Designing a nanobody against the RCK C-terminal domain of APJL_0985

An arginine sits on a strand in the middle of this binding site, offering a positive tip for polar partners and a long stem to pack against. It belongs to the target, the RCK C-terminal domain of the putative transport protein APJL_0985 from Actinobacillus pleuropneumoniae serotype 3. Every structure and ranking here is a prediction, with no measured affinity behind it.

The target sequence: QEFDNNQNQQKEGLDTLNVRLTNPNLGGLKLKEIPDFESHTVIYSRLKRNDQLIVPNVDTVLNVGDVLHLVGEKATLHKMQLILGE

The starting nanobody: QVQLQESGGGLVQAGGSLRLSCAVSGSIISNLQMDWYRQAPGKQRELVASLDIVGSADYADSVKGRFTITRDNAKNTVYLQMNSLKPEDTAVYYCHAVRFLSLGSNEHKDYWGQGTQVTVSS

Predicted complex (target, then binder):
Amino acid sequence: QEFDNNQNQQKEGLDTLNVRLTNPNLGGLKLKEIPDFESHTVIYSRLKRNDQLIVPNVDTVLNVGDVLHLVGEKATLHKMQLILGE
Amino acid sequence: QVQLQESGGGLVQAGGSLRLSCAVSGSIISNLQMDWYRQAPGKQRELVASLDIVGSADYADSVKGRFTITRDNAKNTVYLQMNSLKPEDTAVYYCHAVRFLSLGSNEHKDYWGQGTQVTVSS
């Protein structure tokens, strides 16, 4: 389901978090290959790598040291921080 | 049918300022991530400013502190305020919009404007 672009959609409960990818098991994976990717209700809106900013997609390959900008509910962001930042 | 129309480009002396506008039709901009890219001749297009769906902004290091992205929801328009311009900022600037297909998916639709030229003379 997409966000409805023709209706007033409230973004209540959404927060943001920047997480540095420090989990070495995730380096070299595509974004869609993160464990339980489909079960985490999070948008990866931006990625910063070597001082360059990009908009990732599901096929973007992750590097350890990337800073990922996440949009989602606070509890989900905390879970993602534990997964990504270890 | 999301459509983007940039304006506000032009010729400016080094040290000067410009404000780019991107008028959006076919969607409400508060539901979109809004980005500005630029492309100089012979270089790859680069993302210079980004404003996510909750209003968090980020910038390429080369423009941080000089450029500011903002939006006006009532006018359905996103802006790029460019201060302290340098000749290396000379490029075509493109407005870009991202509509995420669902929360928890990074599948999205991308929309691009036609570009507006910014030329910074020494």
């Amino acid at each position: 389901q997409e966000f409805d672009n023709n209706q007033n959609q409230q973004k209540e409960g959404l927060d943001t978090l920047n997480v540095r990818l420090t989990n070495p098991n995730l380096g070299g994976l595509k974004l869609k290959e993160i464990p339980d990717f489909e079960s985490h209700t999070v948008i990866y809106s931006r990625l910063k790598r070597n001082d360059q900013l990009i908009v990732p997609n599901v096929d973007t390959v992750l590097n350890v040291g990337d800073v990922l900008h996440l949009v989602g509910e606070k509890a989900t962001l905390h879970k993602m921080q534990l997964i990504l930042g270890e | 049918q999301v459509q983007l129309q940039e304006s506000g480009g032009g010729l400016v002396q080094a040290g000067g300022s410009l404000r780019l506008s991107c008028a959006v039709s076919g969607s409400i901009i508060s539901n979109l991530q809004m980005d500005w890219y630029r492309q100089a001749p012979g270089k790859q297009r680069e993302l210079v400013a980004s404003l996510d769906i909750v209003g968090s902004a980020d910038y390429a290091d080369s423009v941080k502190g000089r450029f500011t992205i903002t939006r006006d929801n009532a006018k359905n328009t996103v802006y790029l305020q460019m201060n302290s311009l340098k000749p290396e900022d000379t490029a075509v600037y493109y407005c870009h919009a991202v509509r995420f297909l669902s929360l928890g998916s990074n599948e999205h639709k991308d929309y691009w404007g036609q570009g507006t030229q910014v030329t910074v003379s020494s």

Numbering runs sequentially along each chain and follows no antibody scheme. The arginine is the target's Arg46, flanked by Lys48 on one side and Ile43, Tyr44 and Ser45 on the other. The nanobody's CDR2 loop lies against Arg46, while CDR3 reaches toward Ile43 and the target's helical Leu31 and Phe37. Each design is built on the current lead, initially the starting nanobody, and compared with it. All changes are to the binder.

The first design changes aspartate 35 to glutamate in CDR1 and phenylalanine 100 to leucine in CDR3. The aspartate grazes the target's Val55, and the phenylalanine packs on its Phe3 and Ile43. This design ranks worse. Leu100 keeps Ile43 but loses Phe3, and CDR2 contacts with target Arg46 and Val71 are lost too. A leucine may cover this surface less well than a ring, though the glutamate could share the blame.

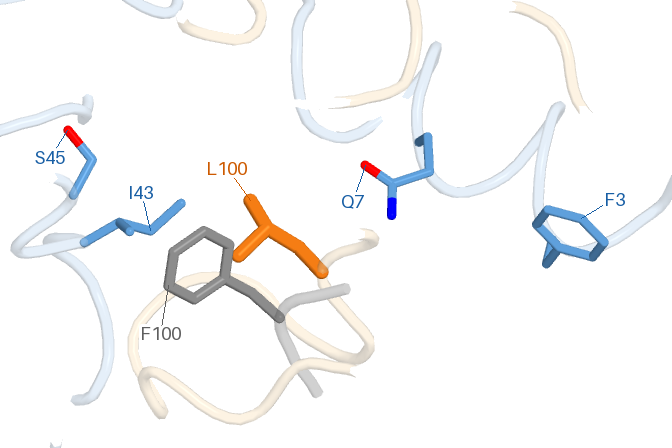
Phenylalanine 100 to leucine near target Phe3 and Ile43, with the old side chain gray, the new one orange and target residues blue. The close-ups each come from a single predicted structure, whose polar contacts are dashed; only those that persist from model to model count as bonds in the text.

The next design changes serine 30 to glutamine, aspartate 58 to phenylalanine, leucine 101 to asparagine and serine 102 to arginine. Binder Ser30 hydrogen-bonds through its backbone to target Lys11, while Asp58 packs on target Arg46 and Leu53 and forms a salt bridge with Lys48. The other two only brush the target's Phe3 and Ile43. The design ranks far worse, and no reliable binding pose emerges. Removing the acid beside two basic residues is a plausible cause, but it is not isolated here.

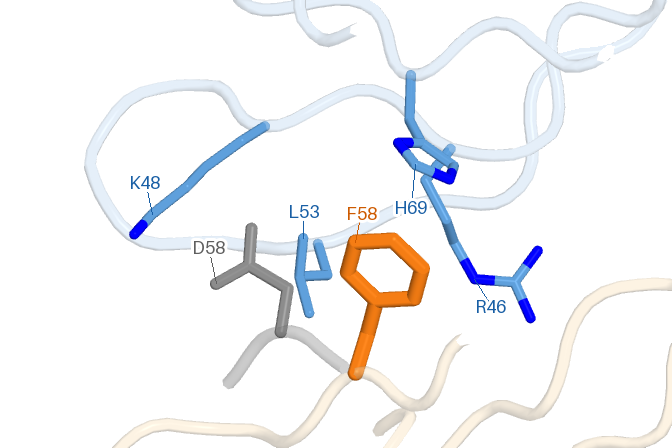
Aspartate 58 to phenylalanine, with target Arg46, Lys48 and Leu53.

Another design changes serine 50 to aspartate, alanine 57 to aspartate, leucine 101 to arginine and leucine 103 to valine. The serine hydrogen-bonds to target Arg46, which the alanine skims. Leucine 101 grazes target Phe3, and leucine 103 packs on target Leu14, Thr41 and Ile43. The ranking is about the same, so the lead stays. Binder Asp50 forms a salt bridge with Arg46, but Val103 retains only Leu14, and binder Asp61 loses its bridge to target Lys48. Gains and losses may cancel.

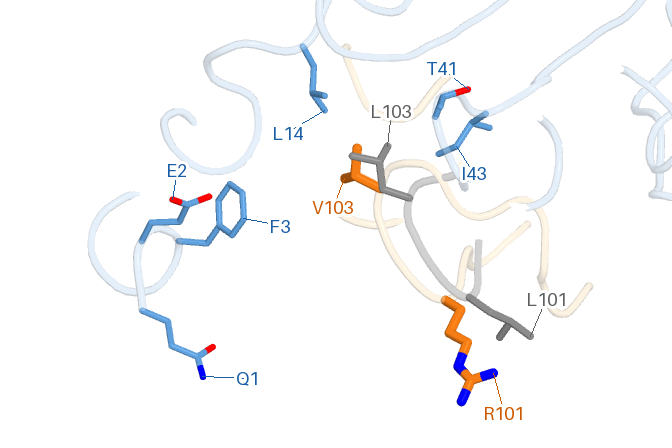
Leucine 103 to valine and leucine 101 to arginine, with target Phe3, Leu14, Thr41 and Ile43.

In CDR3, a design changes glycine 104 to serine and histidine 108 to tyrosine. The glycine lies loosely along the target's loop from His40 to Val42, and the histidine skims its Pro56 and Asn57. The pair ranks better and becomes the current lead. Ser104 packs on target Thr41, Tyr108 packs on target Val55 and Asn57, and binder Leu103 gains a backbone hydrogen bond with target Val42. Both new side chains appear to fill loosely occupied space, and either could be responsible.

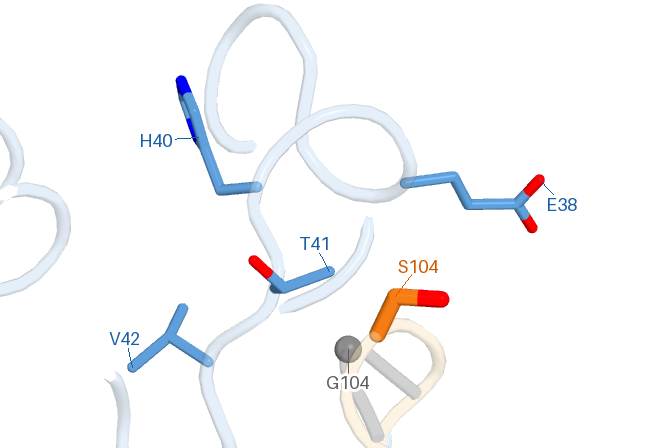
Glycine 104 to serine, with target His40, Thr41 and Val42.

A single change follows, serine 56 to tryptophan, at a CDR2 position whose backbone hydrogen-bonds to target Arg46. It ranks worse. The backbone bond survives and the new ring packs on target Thr16 and His69, so the contacts do not explain the result.

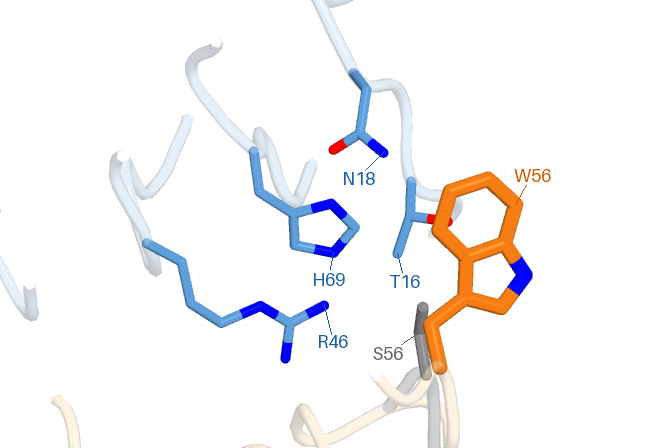
Serine 56 to tryptophan, with target Thr16, Arg46 and His69.

Next comes asparagine 106 to alanine. The asparagine packs on the target's Leu31 and Tyr44 and hydrogen-bonds to the Tyr44 backbone. This design ranks better and takes over as the current lead. Ala106 packs on target Phe37, while binder Leu47 gains target Val55 and binder Ser56 adds a hydrogen bond to Arg46. A methyl group probably suits this hydrophobic patch better than an amide, and may let the rest of the nanobody settle.

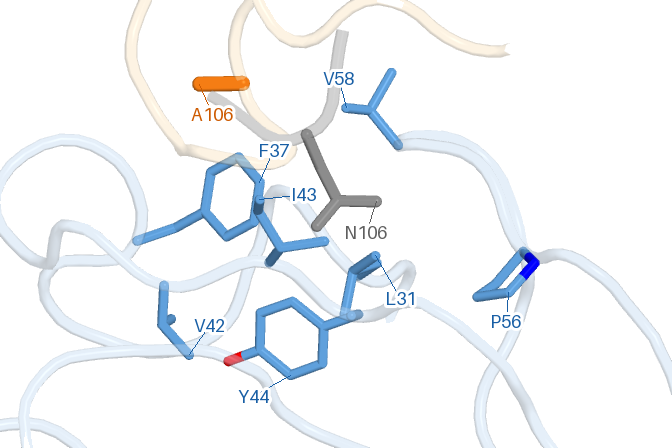
Asparagine 106 to alanine, with target Leu31, Phe37 and Tyr44.

The following design changes serine 104 to glycine and alanine 106 to glycine. In the current lead, the serine rests lightly against the target's His40 to Ile43 and the alanine packs on its Phe37. The result ranks far worse. Gly106 hardly reaches Phe37, and the backbone bond with target Val42 moves from binder Ser105 to Gly104. The glycines probably cost packing and leave the loop too flexible.

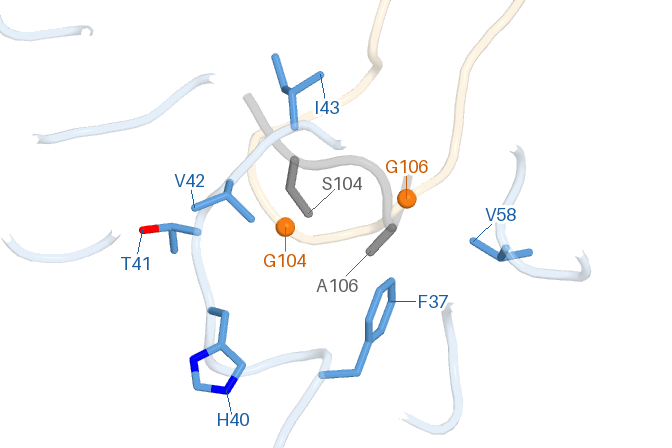
Serine 104 to glycine and alanine 106 to glycine, with target Phe37, Val42 and Ile43.

A further design changes serine 27 to threonine, leucine 51 to isoleucine, isoleucine 53 to leucine and leucine 103 to isoleucine. The first two graze target Asp4 and Arg46, respectively. Isoleucine 53 packs on target Ile43 and Val71 and bonds through its backbone to Lys11, and leucine 103 now lies on target Gln7 and Gln10. Conservative as the changes look, the design ranks far worse. Binder Leu53 leaves the hydrophobic pair to pack on Lys11, Ile103 moves onto Ile43, and binder Ser105 loses its bond to target Tyr44. Side-chain branching may matter here as much as hydrophobicity.

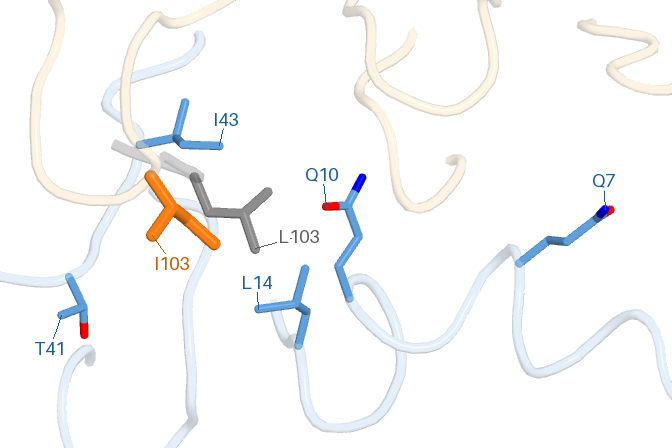
Leucine 103 to isoleucine, with target Gln7, Gln10 and Ile43.

Serine 56 to tryptophan returns, joined by arginine 99 to asparagine, phenylalanine 100 to tyrosine and glutamate 107 to glycine. The serine hydrogen-bonds to target Arg46, and the arginine brushes target Phe3. The phenylalanine packs on target Ile43 and bonds through its backbone to Gln7, while the glutamate has no lasting contact. Together they rank better, and all four pass into the current lead. Trp56 packs on target Thr16 and keeps its backbone bond to Arg46, Tyr100 stays on Ile43, and the other two make no consistent contact. Since the tryptophan ranked worse alone in an earlier lead, the gain may come from its companions or its new context.

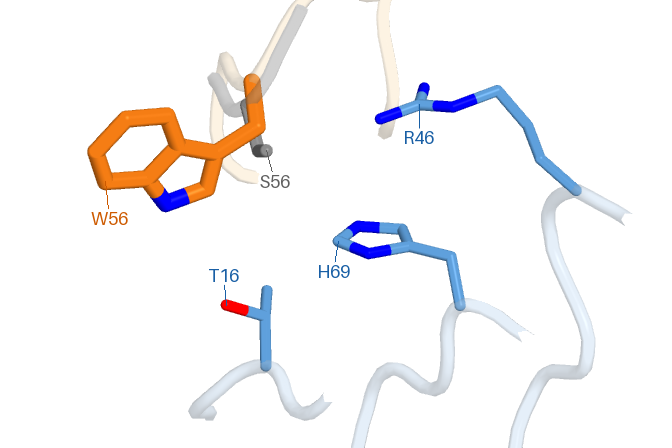
Serine 56 to tryptophan, with target Thr16, Arg46 and His69.

The next design changes aspartate 58 to asparagine and valine 98 to isoleucine. The aspartate still bridges to target Lys48 and packs on Arg46 and Leu53, while the valine just reaches target Val55. It ranks far worse. Asn58 keeps the packing and hydrogen-bonds to Arg46, but the salt bridge is gone. Ile98 remains marginal, which makes the lost charge the likelier cause.

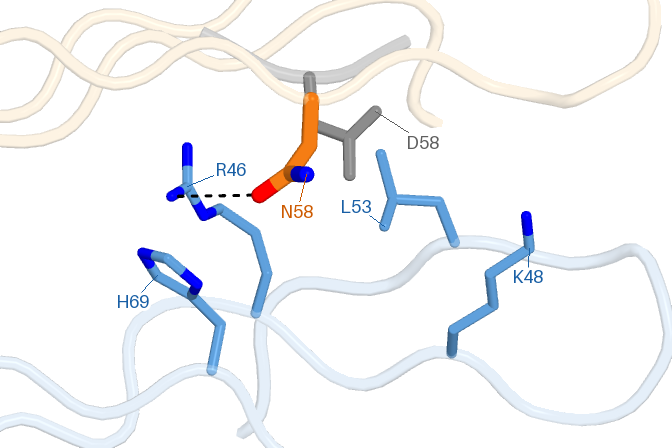
Aspartate 58 to asparagine, with target Arg46, Lys48 and Leu53.

In CDR1, glutamine 33 to aspartate replaces a residue that packs on the target's Ser45 and hydrogen-bonds to its backbone. This change alone ranks far worse. Asp33 forms a salt bridge with target Arg46 but gives up Ser45, and binder Asp52 comes off target Val71. The glutamine's reach and ability to donate a hydrogen bond seem to be worth more than another charge pair.

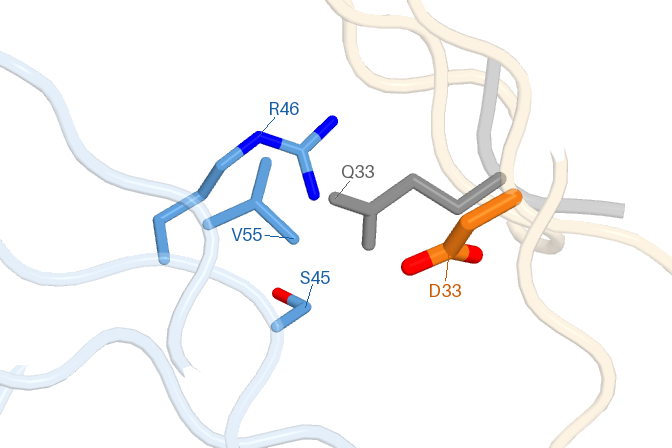
Glutamine 33 to aspartate, with target Ser45, Arg46 and Val55.

Two earlier changes are now paired, aspartate 35 to glutamate and leucine 103 to isoleucine. The aspartate grazes target Val55, and the leucine packs on target Leu14. The combination ranks far worse. Yet Glu35 packs on Val55, and Ile103 adds target Ile43 and a backbone bond with Val42. The added contacts leave the result unexplained, although pressing a carboxylate against a valine could be costly.

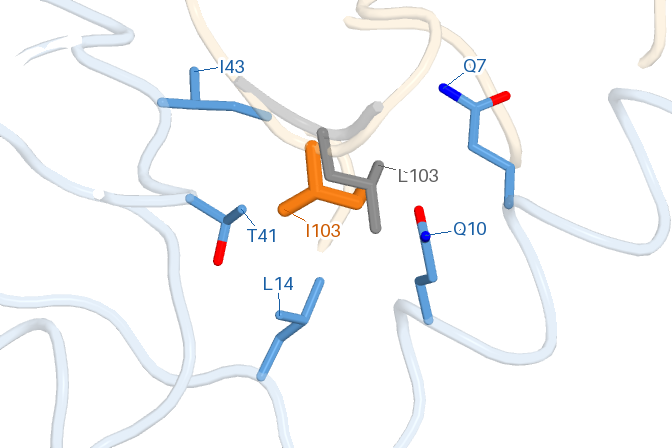
Leucine 103 to isoleucine, with target Leu14, Thr41 and Ile43.

Another design changes isoleucine 53 to leucine, leucine 103 to isoleucine, serine 104 to isoleucine and tyrosine 108 to lysine. Isoleucine 53 packs on target Leu14 and Val71 and bonds to Lys11, and leucine 103 shares Leu14. The serine skims the target's His40 loop, and the tyrosine packs on its Asn57. This set ranks far worse. Binder Leu53 loses its predecessor's contacts and Ser105 leaves target Phe37, though both new isoleucines pack on target Thr41 and Lys108 keeps Asn57. The emptied hydrophobic site may matter most, but no one change can be blamed.

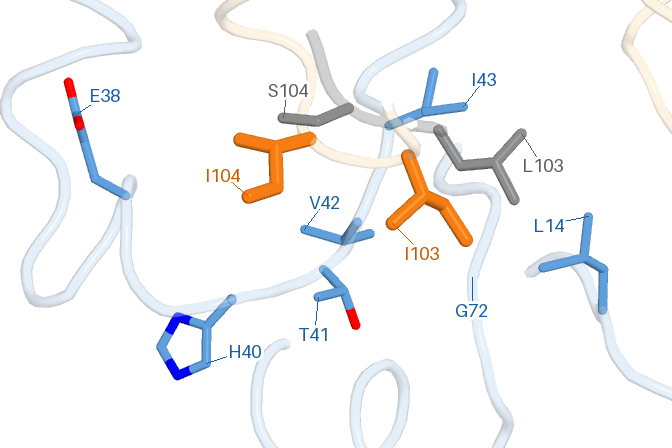
Leucine 103 to isoleucine and serine 104 to isoleucine, with the old binder laid onto the new pose beside target Leu14, Thr41 and Ile43.

Aspartate 58 to asparagine is then made alone, at the residue that bridges to target Lys48. Again the design ranks far worse. Asn58 still packs on target Arg46 and Leu53 and hydrogen-bonds to Arg46, but cannot replace the bridge. Because the two side chains are almost the same shape, this points strongly to the negative charge.

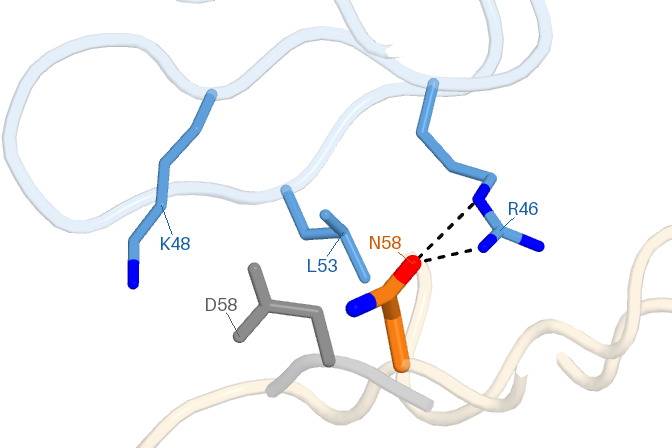
Aspartate 58 to asparagine, with target Arg46, Lys48 and Leu53.

The next design changes serine 30 to proline, asparagine 31 to valine, serine 50 to valine and leucine 103 to valine. The serines hydrogen-bond to target Lys11 and Arg46, respectively, the asparagine brushes target Gln7, and the leucine packs on target Leu14. It ranks worse. The pose shifts, both serines' bonds disappear, and Val103 loses steady contact. Val50 still packs on Arg46, but without a hydroxyl it probably serves that residue less well.

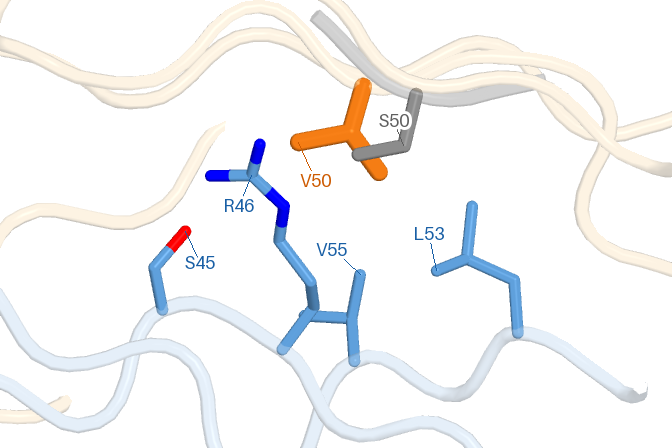
Serine 50 to valine, with target Ser45, Arg46 and Leu53.

Isoleucine 29 to serine and leucine 101 to glycine alter CDR1 and CDR3 residues that have no stable contact with the target. The design ranks better and becomes the current lead. Neither new residue makes steady contact either, but binder Gln33 gains a hydrogen bond to target Ser45 and binder Ile53 packs on target Ile43. The effect is presumably indirect, perhaps through how the loops sit.

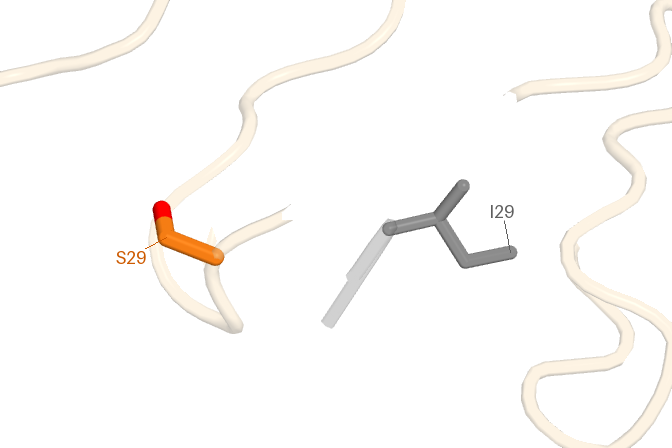
Isoleucine 29 to serine, with the old binder laid onto the new pose and no target residue close enough to draw.

A design then changes serine 50 to glutamine, valine 54 to glutamine, valine 98 to leucine and serine 105 to phenylalanine. Serine 50 bonds to target Arg46, valine 54 packs on target Lys11 and Leu14, and valine 98 grazes target Val55. Serine 105 packs on target Phe37 and hydrogen-bonds to the backbone of Val42 and Tyr44. The design ranks far worse. Both glutamines find hydrogen bonds, and Phe105 spreads across the target's Leu31, Phe37 and their neighbors. However, both bonds at position 105 vanish, as does the one from binder Trp56 to Arg46. The added bulk may displace well-placed polar contacts.

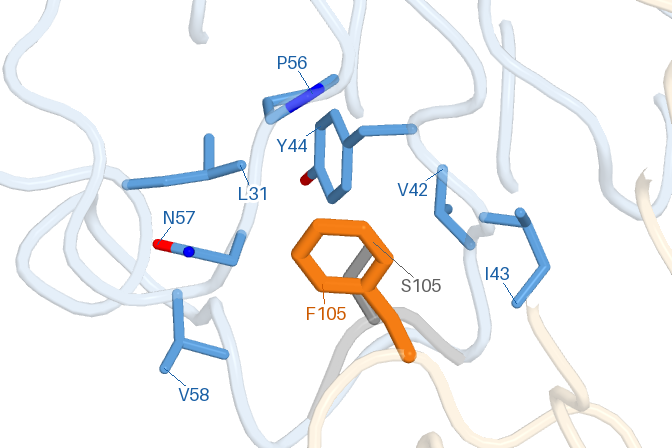
Serine 105 to phenylalanine, with target Leu31, Val42 and Tyr44.

The best design overall is the lead that gained isoleucine 29 to serine and leucine 101 to glycine. It also carries Trp56, Asn99, Tyr100, Ser104, Ala106, Gly107 and Tyr108, and it ranks far better than the start, with a confidently predicted interface.

Its sequence: QVQLQESGGGLVQAGGSLRLSCAVSGSISSNLQMDWYRQAPGKQRELVASLDIVGWADYADSVKGRFTITRDNAKNTVYLQMNSLKPEDTAVYYCHAVNYGSLSSAGYKDYWGQGTQVTVSS

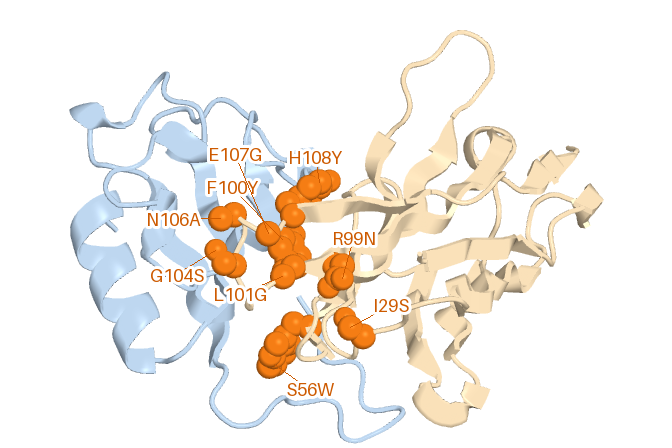
The final complex, with the target pale blue, the binder pale orange and side chains that differ from the start as orange spheres.

On this target, the predictions favor an acid at binder position 58 to pair with target Lys48, and a glutamine at 33 to bond with target Ser45. These have the clearest support, along with alanine rather than asparagine at 106, against target Phe37. Changes made in groups suggest a small polar residue at binder 50 for target Arg46, and serines at 104 and 105 along the target's His40 to Tyr44. They also suggest isoleucine at 53, an aromatic ring at 100 and leucine at 103 over the hydrophobic surface of target Leu14, Ile43 and Val71, with tyrosine at 108 beside target Asn57.

The predictions argue against neutralizing position 58 or trading the glutamine at 33 for an acid. Less certainly, they disfavor glycines together at 104 and 106, bulk at 105, and swapping leucine and isoleucine at 53 or 103. Extra contacts often accompany a worse ranking, so the favored binder is one whose side chains match the site in charge and shape while preserving its hydrogen bonds to the target's backbone.